Side-chain substitutions in a nanobody modelled against MAK31

The starting design is a 117-residue nanobody, modelled with all three CDR loops against MAK31, a subunit of the N-terminal acetyltransferase C complex of Kluyveromyces. All structures here are computed, and each outcome reflects a predicted interface rather than a measured affinity. Numbering runs sequentially along each chain, without an antibody scheme.

Target: MNNLSSVKLHDLLGQALYVTLSETRSLTGKLIAIDCKANLLLDEVVENNEGHVRRMGLVSVPFAAVSSVKIKKELVSQIQAMKASIHSQYG

Starting nanobody: QVQLAESGGGLVQPGGSLRLSCSASGGTGYLLFMGWYRQAPGKQRELVASILDAGGLITNYADSVKGRFTISRDNVEKRVYLEMNNLKPEDTAVYYCNAKDLTRNYWGQGTQVTVSS

Backbone model:
């Protein structure tokens, strides 16, 4: 049972993300920053656009343009476990 | 299933104020992004104001509304607000609530705002 309800965007810094922009366009890349204009800065980006794959390197993506973000199931569990430990420390 | 409900639209004179409200109900993940778009007849839908939770809250406004509109959110009740002051005829549009959790993008049905003397 993946409970993404507790995962915040900043928890994903440094992680590989699969980001969809539309039904036909997606990016895979490493989240290295979130800027003050709500852009995701992704590195090592590979774009899939209607089946055409290209390497784009460093890309800035406005979060308003994002339809979904996916991460590995193992990372979700790891983040949730870390958040539960932090909450129990502070009550 | 998430449902977004807008309220607060209506007819107002130029220079007037309105406060739009949007509530999210149902089984969302944490709503990382909440915002307002608008669409006037014959124009494309445009982002008006948004709030993103990226560890701190990041707000953005369209240039045309900066200084006049204020967005805010209430995470406990899963609500987003748009306080609109000094309204102009150019603000006339259907205003749509938008919210995103990590995996899904949600839209409301829209509420009409009309600014006319």
């Amino acid at each position: 049972m993946n409970n993404l309800s507790s995962v915040k965007l900043h928890d994903l810094l440094g992680q590989a993300l699969y980001v969809t922009l539309s039904e036909t366009r997606s990016l895979t890349g490493k989240l290295i920053a979130i800027d003050c204009k709500a852009n995701l800065l992704l590195d090592e980006v590979v774009e899939n656009n209607e089946g055409h794959v290209r390497r784009m390197g460093l890309v800035s993506v406005p979060f308003a343009a994002v339809s979904s973000v996916k991460i590995k199931k193992e990372l979700v569990s790891q983040i949730q476990a870390m958040k539960a430990s932090i909450h129990s420390q502070y009550g | 299933q998430v449902q977004l409900a807008e309220s607060g639209g209506g007819l107002v004179q130029p220079g007037g104020s309105l406060r739009l409200s949007c509530s999210a109900s149902g089984g969302t993940g944490y709503l990382l992004f909440m915002g307002w778009y608008r669409q006037a007849p014959g124009k494309q839908r445009e982002l008006v104001a948004s709030i993103l939770d990226a560890g701190g809250l990041i707000t953005n406004y369209a240039d045309s509304v900066k200084g006049r509109f204020t967005i805010s959110r209430d995470n406990v009740e899963k609500r987003v607000y748009l306080e609109m002051n000094n309204l102009k005829p150019e603000d006339t549009a259907v205003y749509y609530c938008n919210a995103k959790d990590l995996t899904r993008n949600y839209w409301g049905q829209g509420t009409q705002v009309t600014v006319s003397s």

CDR1 lies against target Lys8, Leu9, Phe63 and Ala64, while CDR2 reaches Leu9, His10 and the stretch from Ile34 to Ala38. CDR3 hydrogen-bonds to the target backbone at Ala64, Val66 and Val69. Every substitution is in the nanobody, and each mutant is compared with its parent, the best design up to that point.

The first mutant, L102D, replaces a CDR3 leucine that rests against target Leu4, Val7, Leu12 and Val69 and forms a backbone hydrogen bond with Val69. Its affinity is estimated to be far below the parent's. No reliable pose emerges, plausibly because a carboxylate is costly to bury among aliphatic side chains.

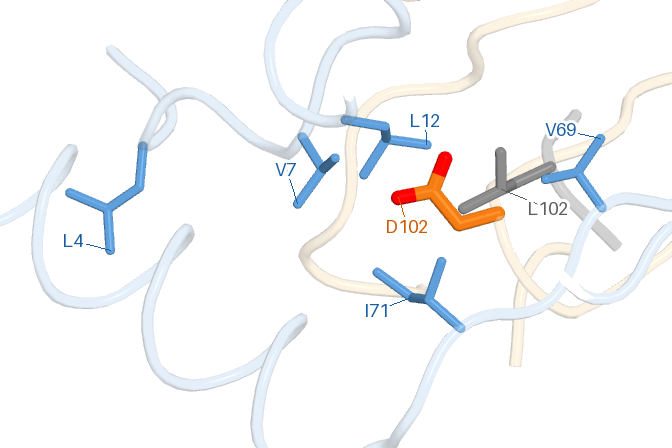
L102D near target Leu4, Val7, Leu12 and Val69, with the old side chain gray, the new one orange and target residues blue. Each close-up shows one of several predicted models, with close polar atoms joined by dashes; the description keeps to bonds found in a majority of the models.

L52W and R104S come together. Leu52 in CDR2 contacts target Leu9, Ala38 and Phe63, whereas Arg104 only grazes target Ser67. The mutant probably binds much less strongly and cannot be placed with confidence. An indole may crowd the space around position 52, although the two effects are not separated.

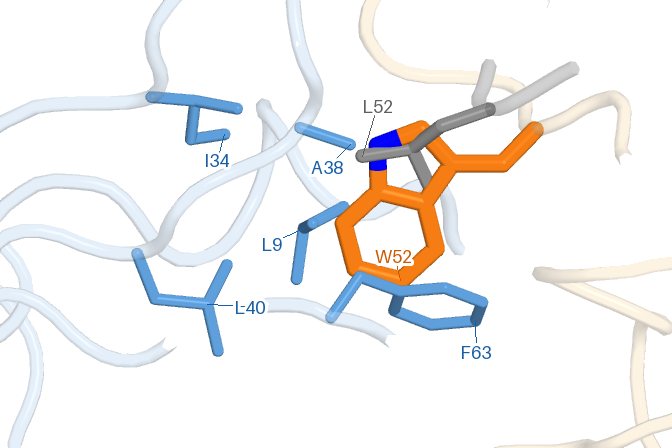
L52W near target Leu9, Ala38 and Phe63.

The next mutant combines G29H, Y30D and A54F. Gly29 brushes target Ser5, Tyr30 makes a backbone hydrogen bond to Ser5 and lies along Lys8, and Ala54 touches target Ile34. The computed verdict is detrimental, and the pose is uncertain. Losing the tyrosine ring or adding bulk beside Ile34 could each contribute.

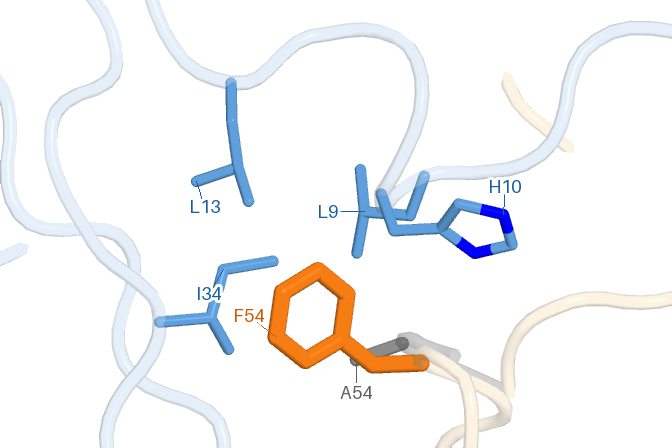
A54F near target Leu9, His10 and Ile34.

D53P alters a residue in marginal contact with target Leu9, and L102F changes the leucine between target Leu4, Val7, Leu12 and Val69. The pair is predicted to hurt binding severely. With no dependable pose, the cause stays open: proline may distort CDR2, or the ring may fit poorly in this parent.

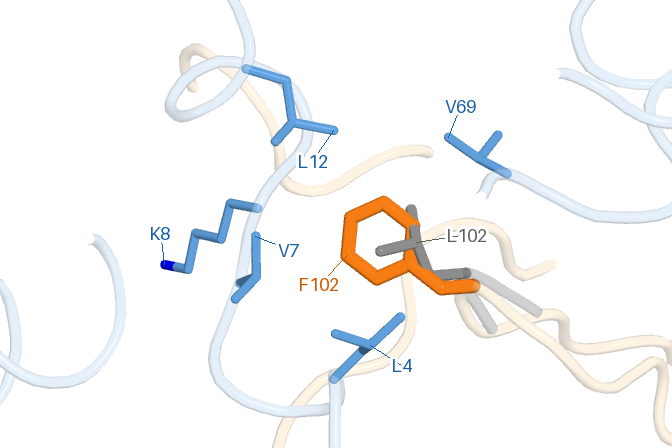
L102F near target Leu4, Val7, Leu12 and Val69.

L52M alone exchanges the leucine touching target Leu9, Ala38 and Phe63 for a flexible, unbranched side chain. Estimated affinity falls far below the parent's, and the model finds no convincing placement. The contacts do not explain so large a loss from so conservative a substitution.

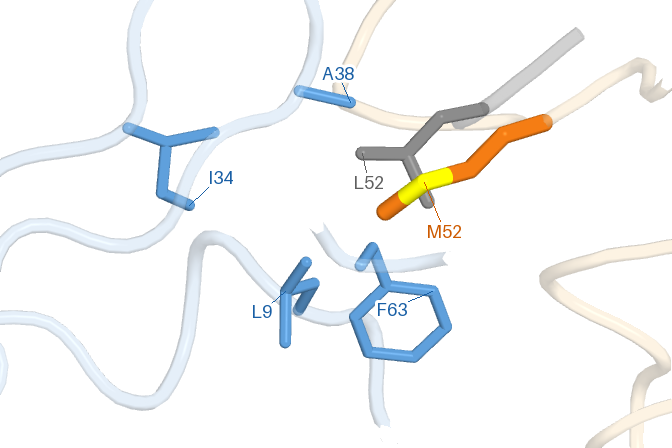
L52M near target Leu9, Ala38 and Phe63.

Y30A, I58W and L102M alter all three loops. Tyr30 meets target Ser5 and Lys8, Ile58 covers target Cys36, Lys37 and Ala38, and Leu102 occupies the hydrophobic site by target Val69. This mutant probably binds far more weakly. Its pose is unresolved, and with three contact residues reshaped, none can be singled out.

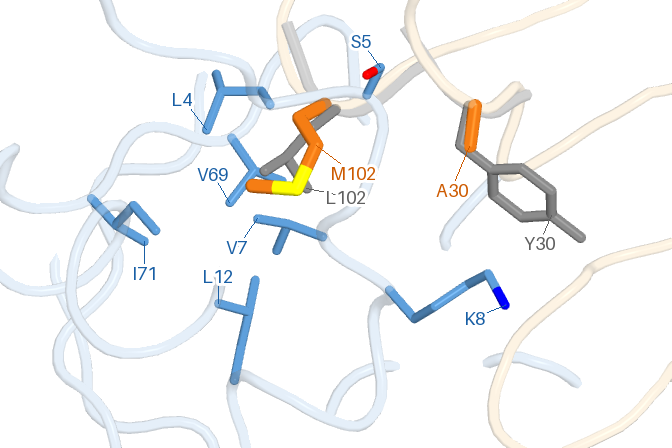
L102M and Y30A laid onto the parent's pose, near target Leu4, Ser5, Lys8 and Val69.

L32R and F33D introduce charges into CDR1, where Leu32 touches target Lys8 and Leu9 and Phe33 touches target Phe63 and Ala64. The prediction is strongly unfavorable, with no trustworthy pose. Both charges would face largely nonpolar surface, and the arginine could also be repelled by Lys8.

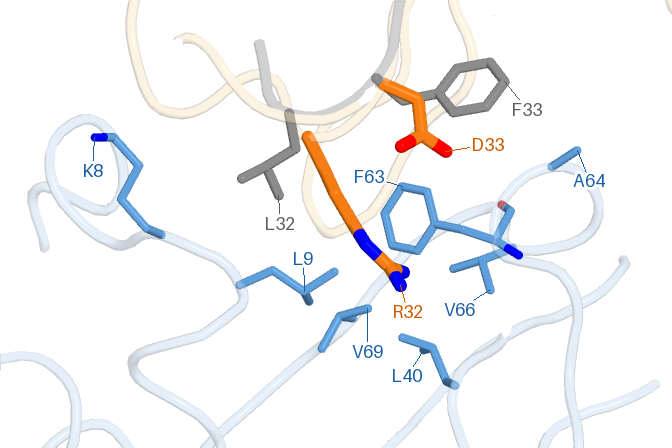
L32R and F33D laid onto the parent's pose, near target Lys8, Leu9, Phe63 and Ala64.

G29L adds a side chain where glycine only skims target Ser5. The change is predicted to be neutral for binding. Leu29 reaches target Leu4, while the nanobody's Leu102 loses contact with target Leu12. A new contact at the rim apparently adds little overall, and the parent is retained.

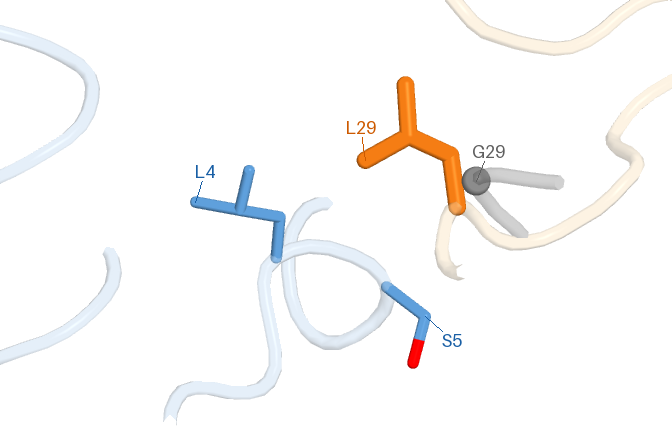
G29L near target Leu4 and Ser5.

L32V shortens the leucine beside target Lys8 and Leu9, and D101T replaces a CDR3 aspartate with no stable target contact. The mutant's affinity is estimated to be far higher, and it becomes the parent. Val32 now touches target Leu9 and Phe63, Thr101 makes no steady contact, and Leu102 loses target Leu12. Valine may fit the hydrophobic surface better, or removing a charge may help CDR3; neither substitution is tested alone.

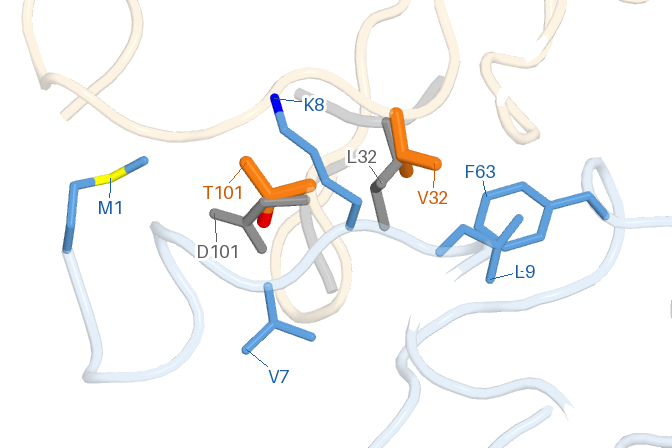
L32V and D101T near target Lys8, Leu9 and Phe63.

K100E reverses the charge of a lysine that leans on target Phe63 and hydrogen-bonds to the backbone of Ala64 and Val66. This mutant probably binds much less strongly, and no credible pose is obtained. A lysine ammonium group can donate hydrogen bonds to backbone carbonyls, whereas glutamate cannot and would likely be repelled by them.

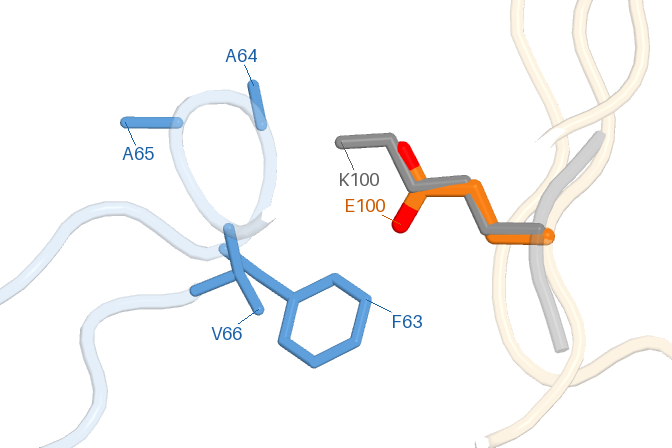
K100E laid onto the parent's pose, near target Phe63, Ala64 and Val66.

F33W enlarges the ring lying against target Phe63 and Ala64. The computed verdict is beneficial, and the substitution is carried forward. Trp33 keeps the same partners, while the nanobody's framework Asn60 shifts its hydrogen bond from the backbone of target Lys37 to that of Cys36. The broader indole presumably covers this nonpolar patch more completely.

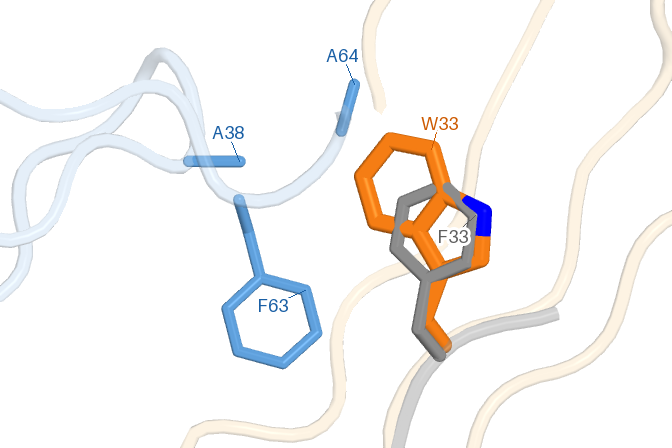
F33W near target Ala38, Phe63 and Ala64.

L52M returns in this background, together with L102Y. Leu52 contacts target Leu9, Ala38 and Phe63, while Leu102 now touches target Leu4, Val7 and Leu9 and bonds to the Val69 backbone. The pair is predicted to leave binding about unchanged, so the parent stays. Met52 keeps the leucine's partners. Tyr102 preserves the Val69 bond, reaches target Leu12 and hydrogen-bonds to the backbone of Val7 and Leu9. Nanobody Asp53 gains a salt bridge to target Lys8, but Gly55 loses its bond to target His10. The tyrosine may offset a cost of methionine, or this parent may simply be more tolerant than the starting design.

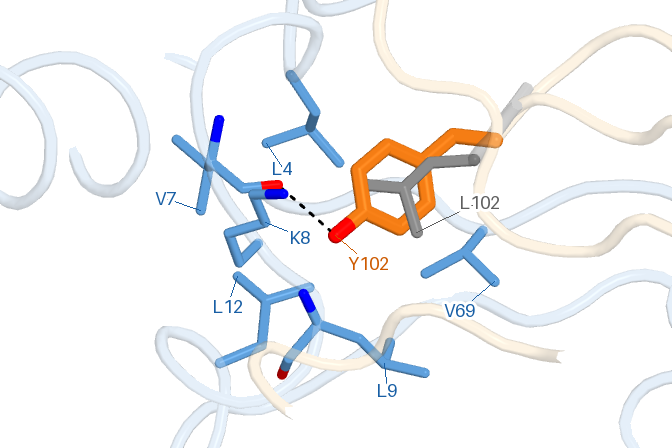
L102Y near target Val7, Leu9, Leu12 and Val69.

L52G, G55Y and T103E follow. Leu52 sits against target Leu9, Ala38 and Phe63, the Gly55 backbone bonds to target His10, and Thr103 lightly touches target Leu4 and Ser67 to Val69. Estimated affinity is far lower than the parent's, with no reliable pose. Glycine at 52 would leave a hydrophobic gap, though the other substitutions may share responsibility.

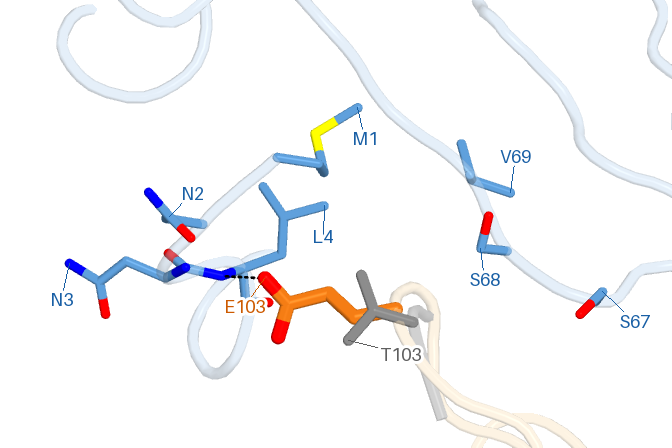
T103E near target Leu4, Ser67, Ser68 and Val69.

L52Y changes the same central leucine, and I58L alters the isoleucine touching target Cys36 and Ala38. The mutant probably binds much more weakly. Tyr52 leaves target Leu9 and Phe63 for His10, Ile34 and Cys36, keeping Ala38 and bonding to the Asp35 backbone. Leu58 retains only Cys36, and nanobody Ala54 and Gly55 lose their contacts with target Ile34 and His10. The ring seems not to fit the leucine's site, and its new contacts apparently do not repay the disturbance to CDR2.

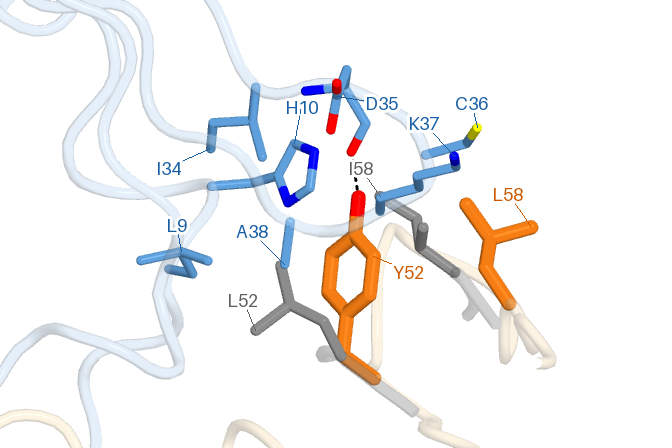
L52Y and I58L near target Leu9, His10 and Ile34 to Ala38.

G55N adds a side chain to the glycine bonded to target His10, and R104S shortens the arginine grazing target Ser67. The pair is judged detrimental to predicted binding. Asn55 keeps the bond and also lies against His10, Ser104 still skims Ser67, and nanobody Thr103 gains contact with target Leu4. These contacts do not account for the decline, although the loop may prefer glycine's backbone freedom.

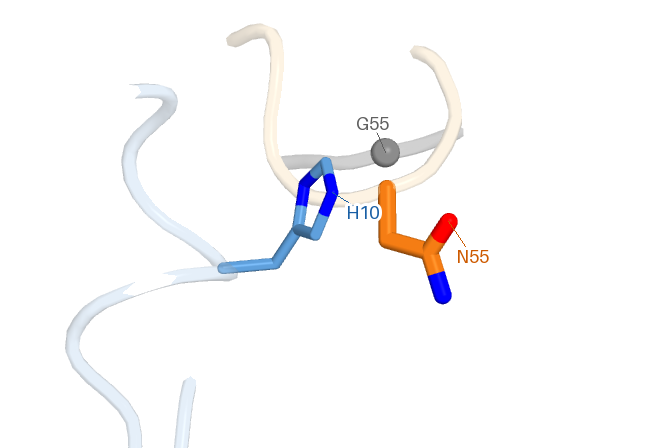
G55N near target His10.

L102I moves the branch point of the side chain that touches target Leu4, Val7 and Leu9. The change is predicted to hurt binding greatly. Ile102 keeps the backbone bond to target Val69 and contacts Val7, Lys8, Leu12 and Val69, but no longer Leu4 or Leu9. Nanobody Val32 also loses target Leu9, and Asn60 its bond to target Cys36. Branching beside the backbone may shift the fit across the interface, suggesting that hydrophobicity alone is insufficient here.

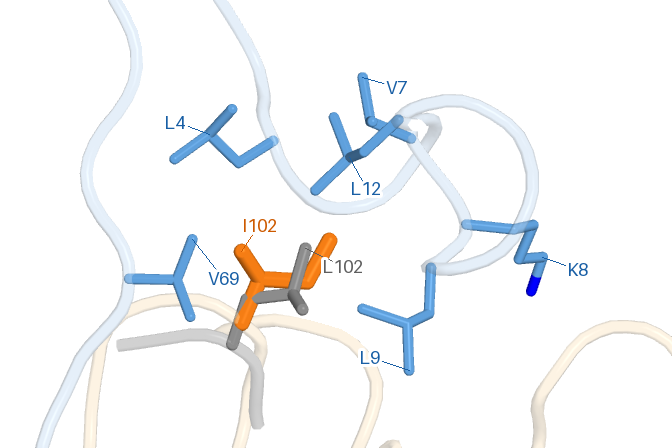
L102I near target Leu4, Val7, Leu9 and Val69.

T28S and G29S in CDR1 accompany L57P in CDR2; none of the replaced residues holds a steady target contact in the parent. The mutant's affinity is estimated to be higher, and all three substitutions are kept. The new residues also make no lasting contact, so any benefit is presumably indirect, perhaps through loop conformation, and cannot be assigned to one of them.

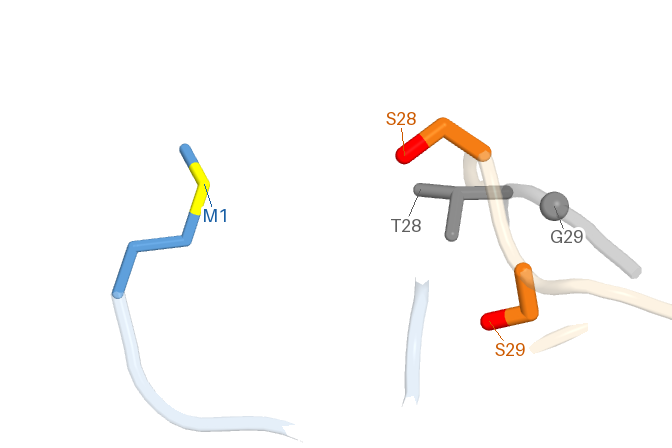
T28S and G29S near target Met1.

This last mutant is the best design, carrying T28S, G29S, L32V, F33W, L57P and D101T. Its interface is confidently modelled, and it is predicted to bind far better than the starting nanobody.

Final nanobody: QVQLAESGGGLVQPGGSLRLSCSASGGSSYLVWMGWYRQAPGKQRELVASILDAGGPITNYADSVKGRFTISRDNVEKRVYLEMNNLKPEDTAVYYCNAKTLTRNYWGQGTQVTVSS

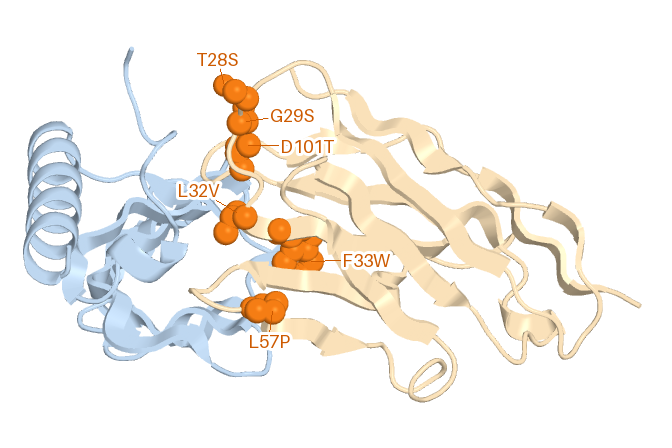
The final complex, with the target pale blue, the nanobody pale orange and side chains that differ from the start as orange spheres.

The predictions favor a binder that covers target Leu9, Ala38, Phe63 and Ala64 with well-fitted hydrophobic side chains: tryptophan at 33, leucine at 52, and valine at 32, which arrives together with threonine at 101. They also favor hydrogen bonds to the target backbone, from Lys100 to Phe63, Ala64 and Val66, from Leu102 to Val69, from Tyr30 to Leu9 and from Asn60 to Cys36. Leucine suits position 102, beside target Leu4 and Leu9, although tyrosine there is tolerated alongside Met52. In CDR2, the best design keeps small Ala54 and Gly55 against target Ile34 and His10, and Ile58 against Cys36 and Ala38. The models disfavor acidic residues at 100 and 102, isoleucine at 102 and the charged pair at 32 and 33, as well as every tested combination with an aromatic residue or glycine at 52.